Client: The target is a peptidoglycan binding-like domain-containing protein from Hyphomicrobiales.

Target sequence: MAYTMQTDLTGMHQVYNVSFPVGPRMPNARDDVLLVQTLLKLANFVRFTPALGPVERSAEIAVDGYFGPQTKRMIVAFEDDQKLHRRFFVADGIVEPSPKDGYTRSGVLYKIILMNRSALDASGWRHEHLPFHETTHPILRQSLQKGAVKPPPSPHF

Starting minibinder: SKMTLEQTLEYHRERFRQAVRNILPRIRELPPGASDKYLARLIADLRYQIREYRRNVAATIKEFRQ

Predicted structure:
């Protein structure tokens, strides 16, 4: 079940995590897939190809809880996007659950943590309100509520 | 994908602008009596964004000189 972690990572106190891996031949639990799709949508990056340049935006992702070709493409595009930030990680198209401290033994951040960071950077208040916002997919919203802390209200978001 | 120096710098500039557009209004519009801890978090995030932007620009220039 996708869930909310309270953590002490730079700029993030509340991080959303998967319980099982998302990716090719992974369990792809529906709420875990909804979380990955939602974070990718909020991160709002662009998929590039060498021949055509920008061809697809992550904000266009369908948030339906089913792992398919679009979700696979956007996970890979996210990995490519994060290389622009000089972040080291395993580029295998799989989003694994993160431990509470967010780092592998080799000192790199888990992809789900990087997805949270990117979503917060691009969509701040919307990321903070995922467990509480009426537009969050109802299955995901319910999964994230345990342990979630509500931020102060804002009339503009 | 192989981006030019100018494209890579513009990418980082736009990501920085986006992050600031999300942070500054939340600071300005925080209701009276809101948690000092939450405000301090927003200020810390803004400082993080400036630091990351400077780091990414410097690293980009260094990589293209090689």
């Amino acid at each position: 079940m996708a869930y909310t972690m309270q953590t002490d990572l730079t700029g993030m106190h509340q991080v959303y995590n998967v319980s099982f891996p998302v990716g090719p031949r992974m369990p792809n639990a529906r709420d875990d897939v909804l979380l990955v799709q939602t974070l990718l949508k909020l991160a709002n990056f662009v998929r590039f190809t060498p021949a055509l340049g920008p061809v697809e935006r992550s904000a266009e992702i369908a948030v339906d809880g089913y792992f398919g070709p679009q979700t696979k493409r956007m996970i890979v595009a996210f990995e490519d996007d994060q290389k622009l930030h000089r972040r080291f990680f395993v580029a295998d198209g799989i989003v694994e659950p993160s431990p509470k401290d967010g780092y592998t033994r080799s000192g790199v951040l888990y992809k789900i943590i990087l997805m949270n960071r990117s979503a917060l950077d691009a969509s701040g208040w919307r990321h903070e309100h995922l467990p509480f916002h009426e537009t969050t997919h109802p299955i995901l919203r319910q999964s994230l509520q345990k342990g979630a802390v509500k931020p102060p209200p804002s009339p503009h978001f | 994908s192989k981006m030019t120096l100018e494209q890579t710098l513009e990418y980082h500039r736009e990501r920085f602008r986006q992050a600031v557009r999300n942070i500054l209004p939340r600071i300005r519009e925080l209701p009276p009596g809101a948690s000092d801890k939450y405000l301090a978090r927003l200020i810390a995030d803004l400082r993080y964004q400036i630091r990351e932007y400077r780091r990414n620009v410097a690293a980009t220039i260094k990589e293209f000189r090689q």

Consultant: All structures and binding outcomes here are computed, not measured.

Client: Binder Asn22 hydrogen-bonds to the target backbone at Asp121 and Ala122 and touches Ser123, while binder Glu52 pairs with target Arg87. Do N22R and E52K together compromise binding?

Consultant: Yes, severely, in the prediction. No reliable complex emerges. Lysine may repel target Arg87, and arginine may crowd the backbone, but neither can be singled out.

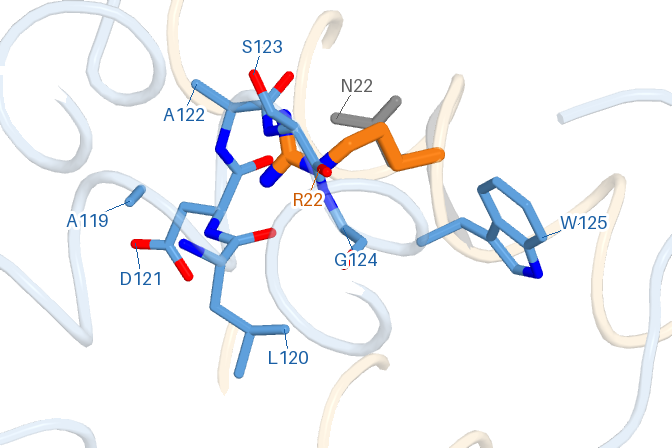
N22R laid onto the starting pose near target Asp121, Ala122 and Ser123, with the old side chain gray, the new one orange and target residues blue. These views use one predicted model apiece and draw its polar contacts as dashes; the text follows the consensus of the predictions, so the two can differ.

Client: Binder Tyr11, in helix 1, rests on target Asp81, Leu84 and His85, hydrogen-bonding to the aspartate and histidine. Y11F would impair recognition. True?

Consultant: True, predicted recognition collapses. The mutant has no dependable pose. Only the hydroxyl is removed, so its hydrogen bonding probably anchors this helix.

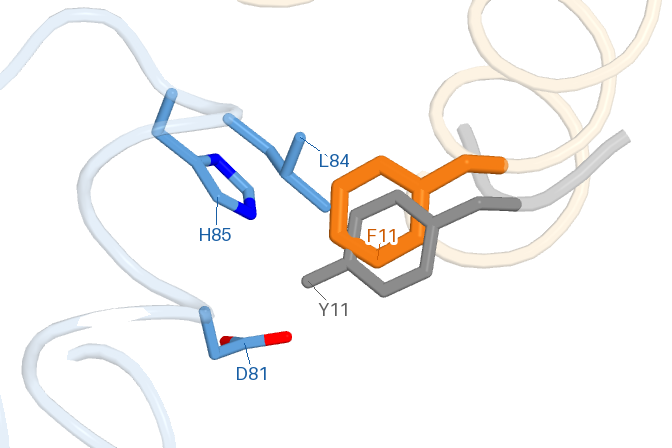
Y11F beside target Asp81, Leu84 and His85.

Client: I'm planning S35P and Y48W. Binder Ser35, in the loop, has no steady contact; Tyr48 lies against target Thr10 and Arg117 and hydrogen-bonds to Arg87. What happens to binding?

Consultant: Predicted binding increases, making this the new parent. Trp48 keeps the packing without the hydrogen bond. Pro35 only grazes target Pro152, but binder Pro31 and Ala34 now settle against it. A stiffer loop or a broader ring could be responsible.

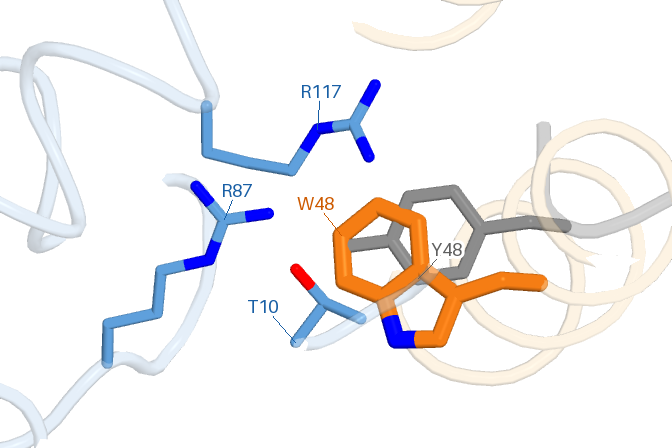
Y48W with target Thr10, Arg87 and Arg117.

Client: Binder Glu29 touches and hydrogen-bonds to target His156. Does E29N make it bind better?

Consultant: No, it is predicted to bind worse. Asn29 keeps those contacts and adds target Pro155, so the local contacts don't explain the drop. Elsewhere, binder Arg26 stops packing against target Glu128.

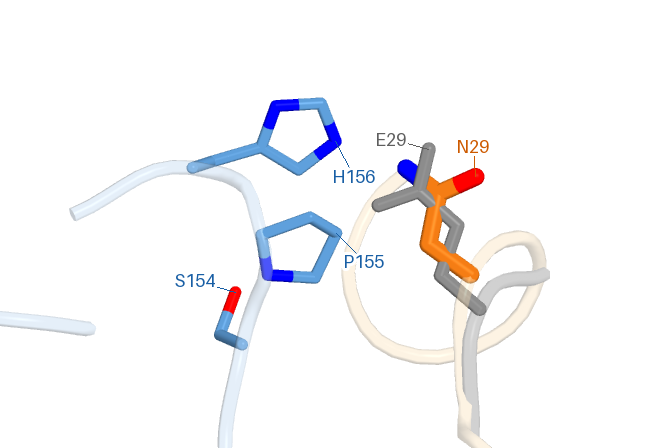
E29N near target Pro155 and His156.

Client: In helix 2, binder Asp45 touches target Gly11 and pairs with Arg117, close to Asp121. Binder Glu63 pairs with target Arg86. Is D45E with E63D better, worse or a tie?

Consultant: Much worse, as modelled. Both salt bridges survive, but Glu45 trades target Gly11 for Leu120, and binder Tyr38 loses packing on target Glu128 and Pro151. Changing the reach of either acid may shift the helix.

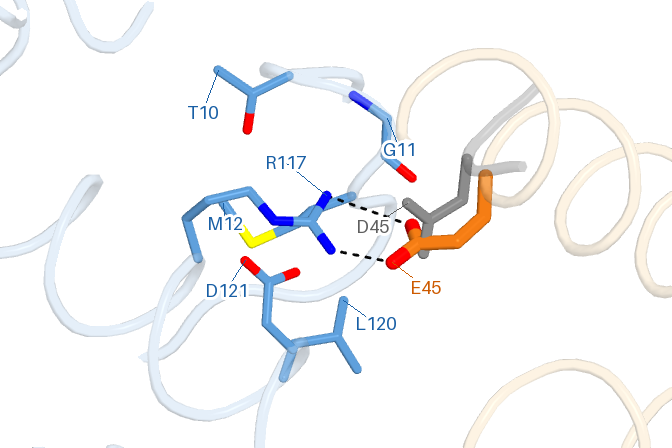
D45E among target Gly11, Arg117, Leu120 and Asp121.

Client: Binder Arg15 hydrogen-bonds to target Ser118 and the backbone of Ala43. Would R15Y bind any differently from the parent?

Consultant: Yes, more strongly by prediction, so it is carried forward. Tyr15 packs against target His85 and Asp121 and hydrogen-bonds to the latter. Its ring and hydroxyl seem to suit this partly polar surface better than a flexible cation.

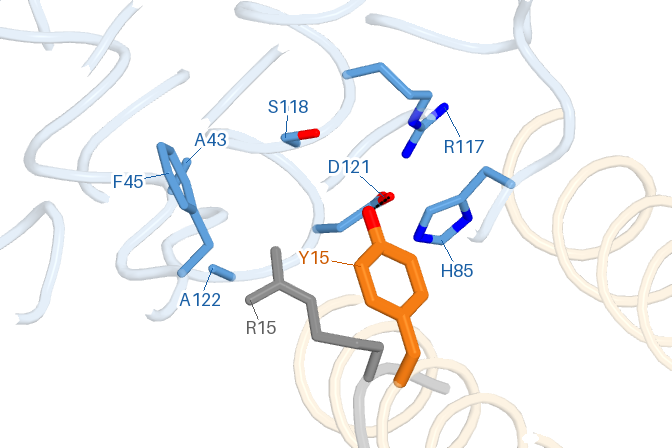
R15Y with target Ala43, His85, Ser118 and Asp121.

Client: Binder Arg55 hydrogen-bonds to the backbone of target His85, near the positive Arg87. Does R55Q compromise binding?

Consultant: No, it is predicted to match the parent, which stays. Gln55 hydrogen-bonds to target Arg86, which gains binder Glu52 as a partner but loses Ala59, Thr60 and Glu63. Those losses may offset any relief from repulsion.

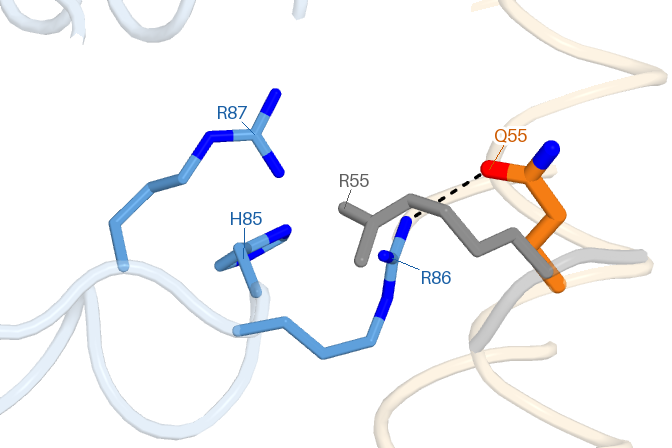
R55Q beside target His85, Arg86 and Arg87.

Client: Binder Arg41 leans on target His13. R41K would impair recognition. True?

Consultant: Not true; predicted recognition stays steady, and the parent is kept. Lys41 retains that contact and hydrogen-bonds to the backbone of target Thr7. Either long, positive side chain apparently serves.

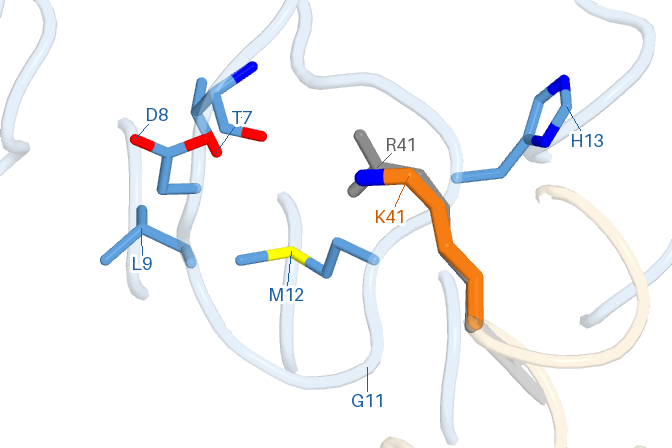
R41K near target Thr7 and His13.

Client: I'm planning R55L, again replacing the binder arginine that bonds to target His85's backbone near Arg87. What happens?

Consultant: Binding is expected to increase, and this becomes the parent. Leu55 packs against target Arg86, which pairs with binder Glu52 while releasing Thr60 and Glu63. Glutamine also removed the charge without a gain, so nonpolar packing probably makes the difference.

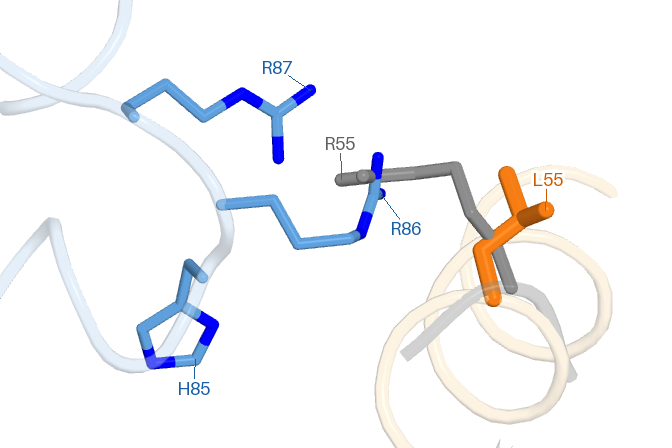
R55L beside target His85, Arg86 and Arg87.

Client: Binder Tyr15 sits against target His85 and Asp121, hydrogen-bonding to Asp121. Does Y15L improve binding?

Consultant: No, predicted binding is far worse. No convincing arrangement forms, plausibly because leucine offers neither the flat ring nor the hydroxyl.

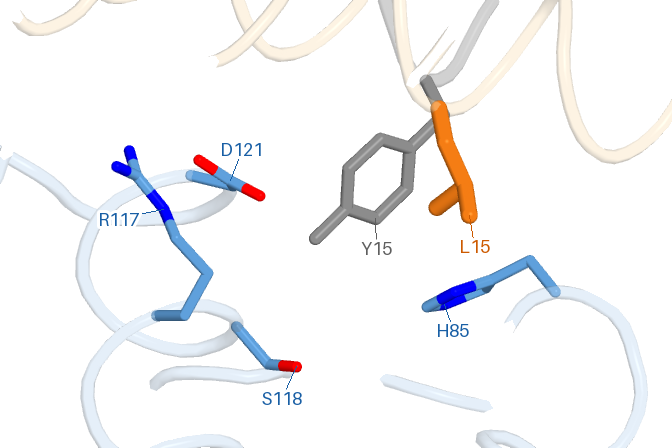
Y15L near target His85 and Asp121.

Client: Binder Gln18 touches target Asp121 and Ala122, and binder Glu52 bridges target Arg86 and Arg87. How would you tag Q18M with E52Q: better, worse or tie?

Consultant: Worse, computationally. Met18 keeps the same neighbors, while Gln52 makes only a hydrogen bond to target Arg87, and binder Leu55 leaves target Arg86. The lost charge is a likely cause, though it isn't isolated.

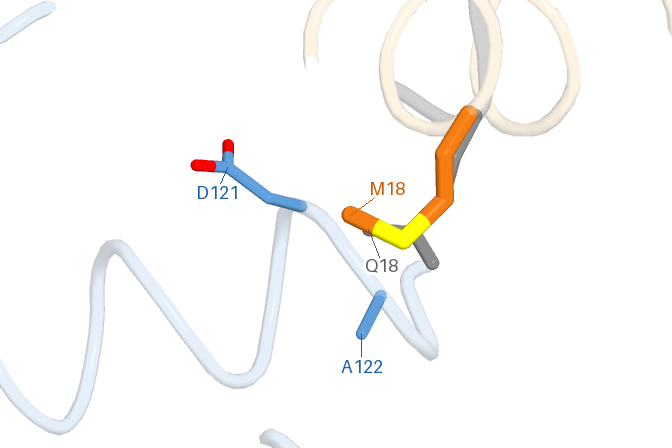
Q18M against target Asp121 and Ala122.

Client: Binder Pro31, in the loop, nestles against target Pro152 and Pro153. Would P31V bind any differently?

Consultant: Yes, far more weakly in the model. Val31 touches only target Pro153, and binder Trp48 loses target Arg117. Proline probably both shapes the loop and fits the target's proline rings.

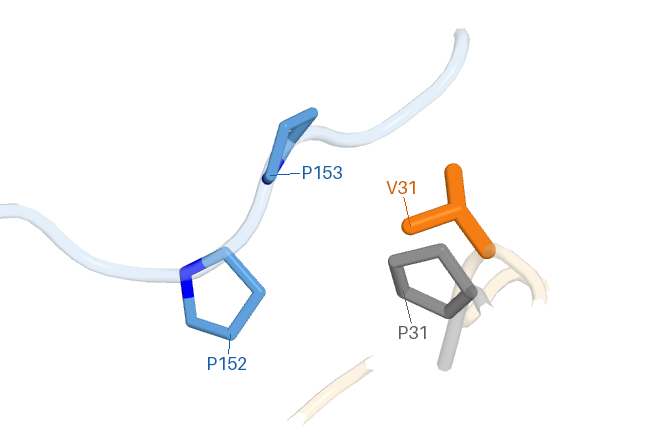
P31V with target Pro152 and Pro153.

Client: Binder Met3, ahead of helix 1, touches target Leu84. Does M3L compromise binding?

Consultant: No, the prediction matches the parent, which stays. Leu3 rests on target Phe48 instead, apparently exchanging one hydrophobic contact for a comparable one.

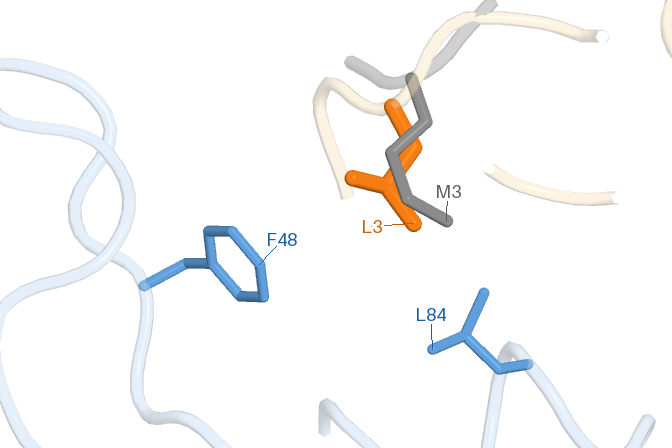
M3L with target Phe48 and Leu84.

Client: Binder Tyr11 now packs on target Leu84 and His85, hydrogen-bonding to His85, and binder Glu52 pairs with target Arg86 and Arg87. Y11F with E52Q would impair recognition. True?

Consultant: True, and heavily, by prediction. The mutant finds no trustworthy pose. Y11F alone did likewise earlier, so it may suffice here, although Gln52 could contribute.

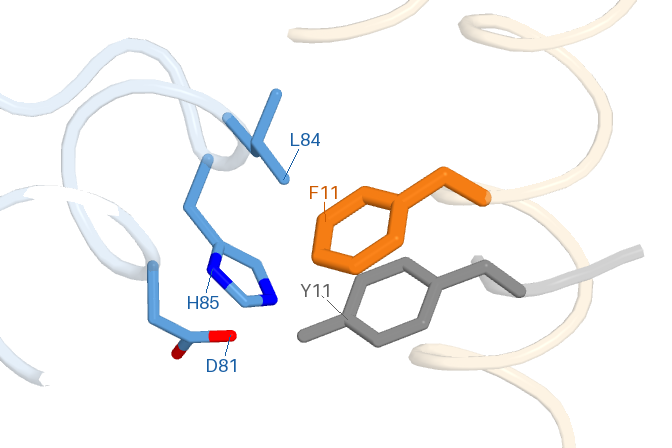
Y11F near target Asp81, Leu84 and His85.

Client: I'm planning Y11L, replacing that same binder tyrosine on target Leu84 and His85. What happens?

Consultant: Modelled binding decreases sharply. Leu11 moves to target Val46, and binder Tyr15 abandons target Asp121 for Asp81 and Val46. The helix seems to slip without tyrosine's hydrogen bond, an anchor phenylalanine also lacks.

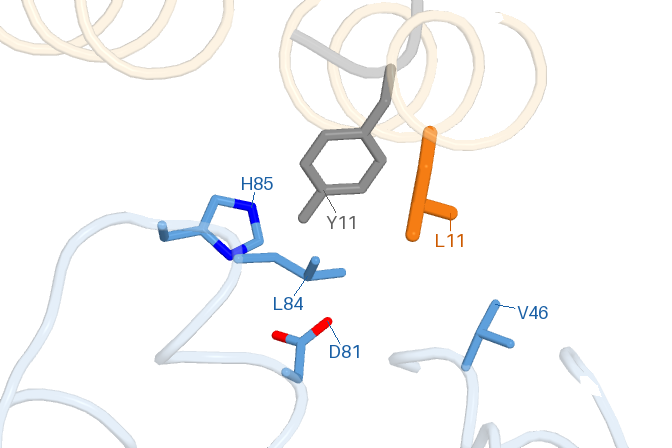
Y11L with target Val46, Leu84 and His85.

Client: Binder Glu29 touches target Pro155 and hydrogen-bonds to His156; binder Trp48 covers target Thr10 and Arg117. Do E29Y and W48Y together improve binding?

Consultant: No, predicted binding stays about the same, so the parent stands. Tyr29 only packs against target His156, while Tyr48 keeps the packing and restores the hydrogen bond to target Arg87. Both may be neutral, or they may cancel.

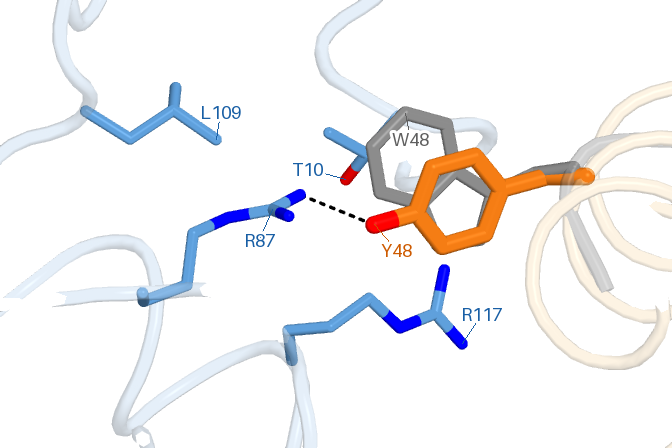
W48Y with target Thr10, Arg87 and Arg117.

Client: Binder Tyr38 touches target His13, Glu128, Pro151 and Pro152, hydrogen-bonding to Glu128. Is Y38V better, worse or a tie?

Consultant: The prediction says worse. Val38 makes no lasting contact, and binder Leu30 and Ala34 lose target Pro152. Valine is presumably too short to fill the space and support the neighboring loop.

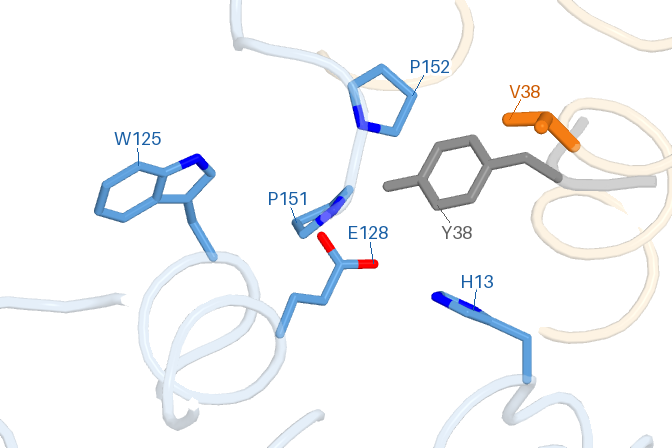
Y38V among target His13, Glu128, Pro151 and Pro152.

Client: Binder Tyr15 contacts target His85 and Asp121, and binder Leu55 rests on target Arg86. Would Y15M with L55V bind any differently?

Consultant: Yes, it is expected to bind much more weakly. Met15 merely brushes target Ala43, Asn44 and His85, Val55 has no steady partner, and binder Tyr11 loses its hydrogen bond to target His85. The Y15L result makes position 15 suspect, but both substitutions give up contacts.

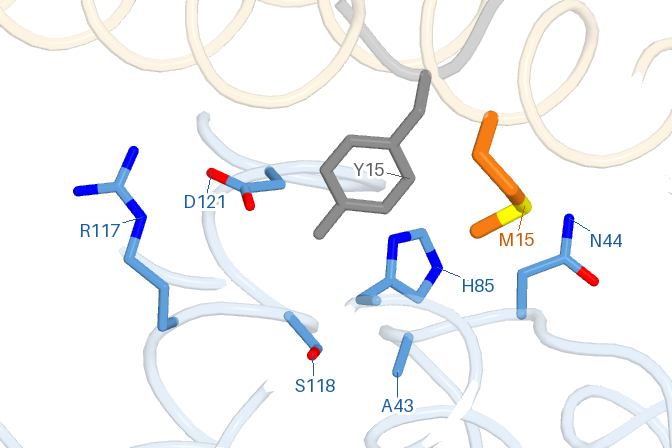
Y15M near target Ala43, Asn44, His85 and Asp121.

Client: Binder Glu29 contacts target Pro155 and His156, while binder Ala44 hardly reaches target Thr10 and Gly11. Do E29V and A44F compromise binding?

Consultant: Yes, according to the model. Val29 keeps only target Pro155. Phe44 packs against target Thr10 and Gly11, but binder Asp45 loses that glycine. Either the lost histidine contact or crowding by the ring could be responsible.

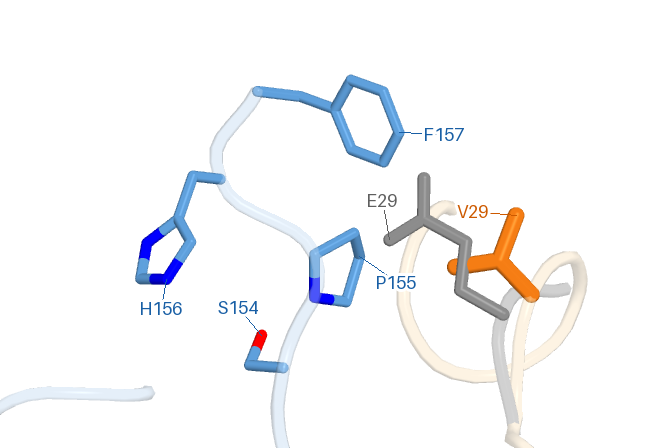
E29V beside target Pro155 and His156.

Client: Which design is best overall?

Consultant: The one carrying R15Y, S35P, Y48W and R55L. It has a confidently modelled interface and is predicted to bind far better than the start.

Its sequence is: SKMTLEQTLEYHREYFRQAVRNILPRIRELPPGAPDKYLARLIADLRWQIREYRLNVAATIKEFRQ

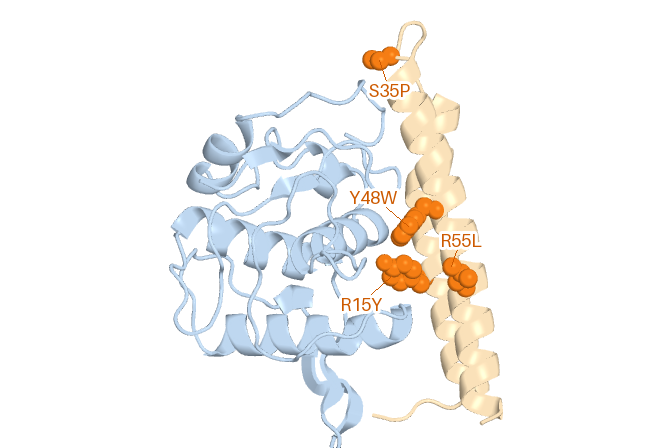
The whole final complex, with the target pale blue, the binder pale orange and side chains that differ from the start as orange spheres.

Client: What does this target want from a binder?

Consultant: The predictions favor tyrosines at binder positions 11, 15 and 38, combining ring packing with hydrogen bonds to target His85, Asp121 and Glu128, respectively. They favor Pro31 against the target's proline-rich tail and Leu55 against target Arg86. Trp48, over target Thr10 and Arg117, and Pro35 helped as a pair, though tyrosine at 48 may serve too.

Acids facing the target's arginines look worth keeping, with Asp45 at target Arg117 and Glu52 at target Arg86 and Arg87, although both were changed only alongside other substitutions. Nothing tried beats Glu29 at target His156. Binder position 3 tolerates leucine, and 41 tolerates lysine.

The predictions argue against removing Tyr11's hydroxyl, putting aliphatic side chains in place of those three tyrosines, or replacing Pro31 with valine. Neutralizing or reversing Glu52's charge and resizing the acids at 45 and 63 also look risky.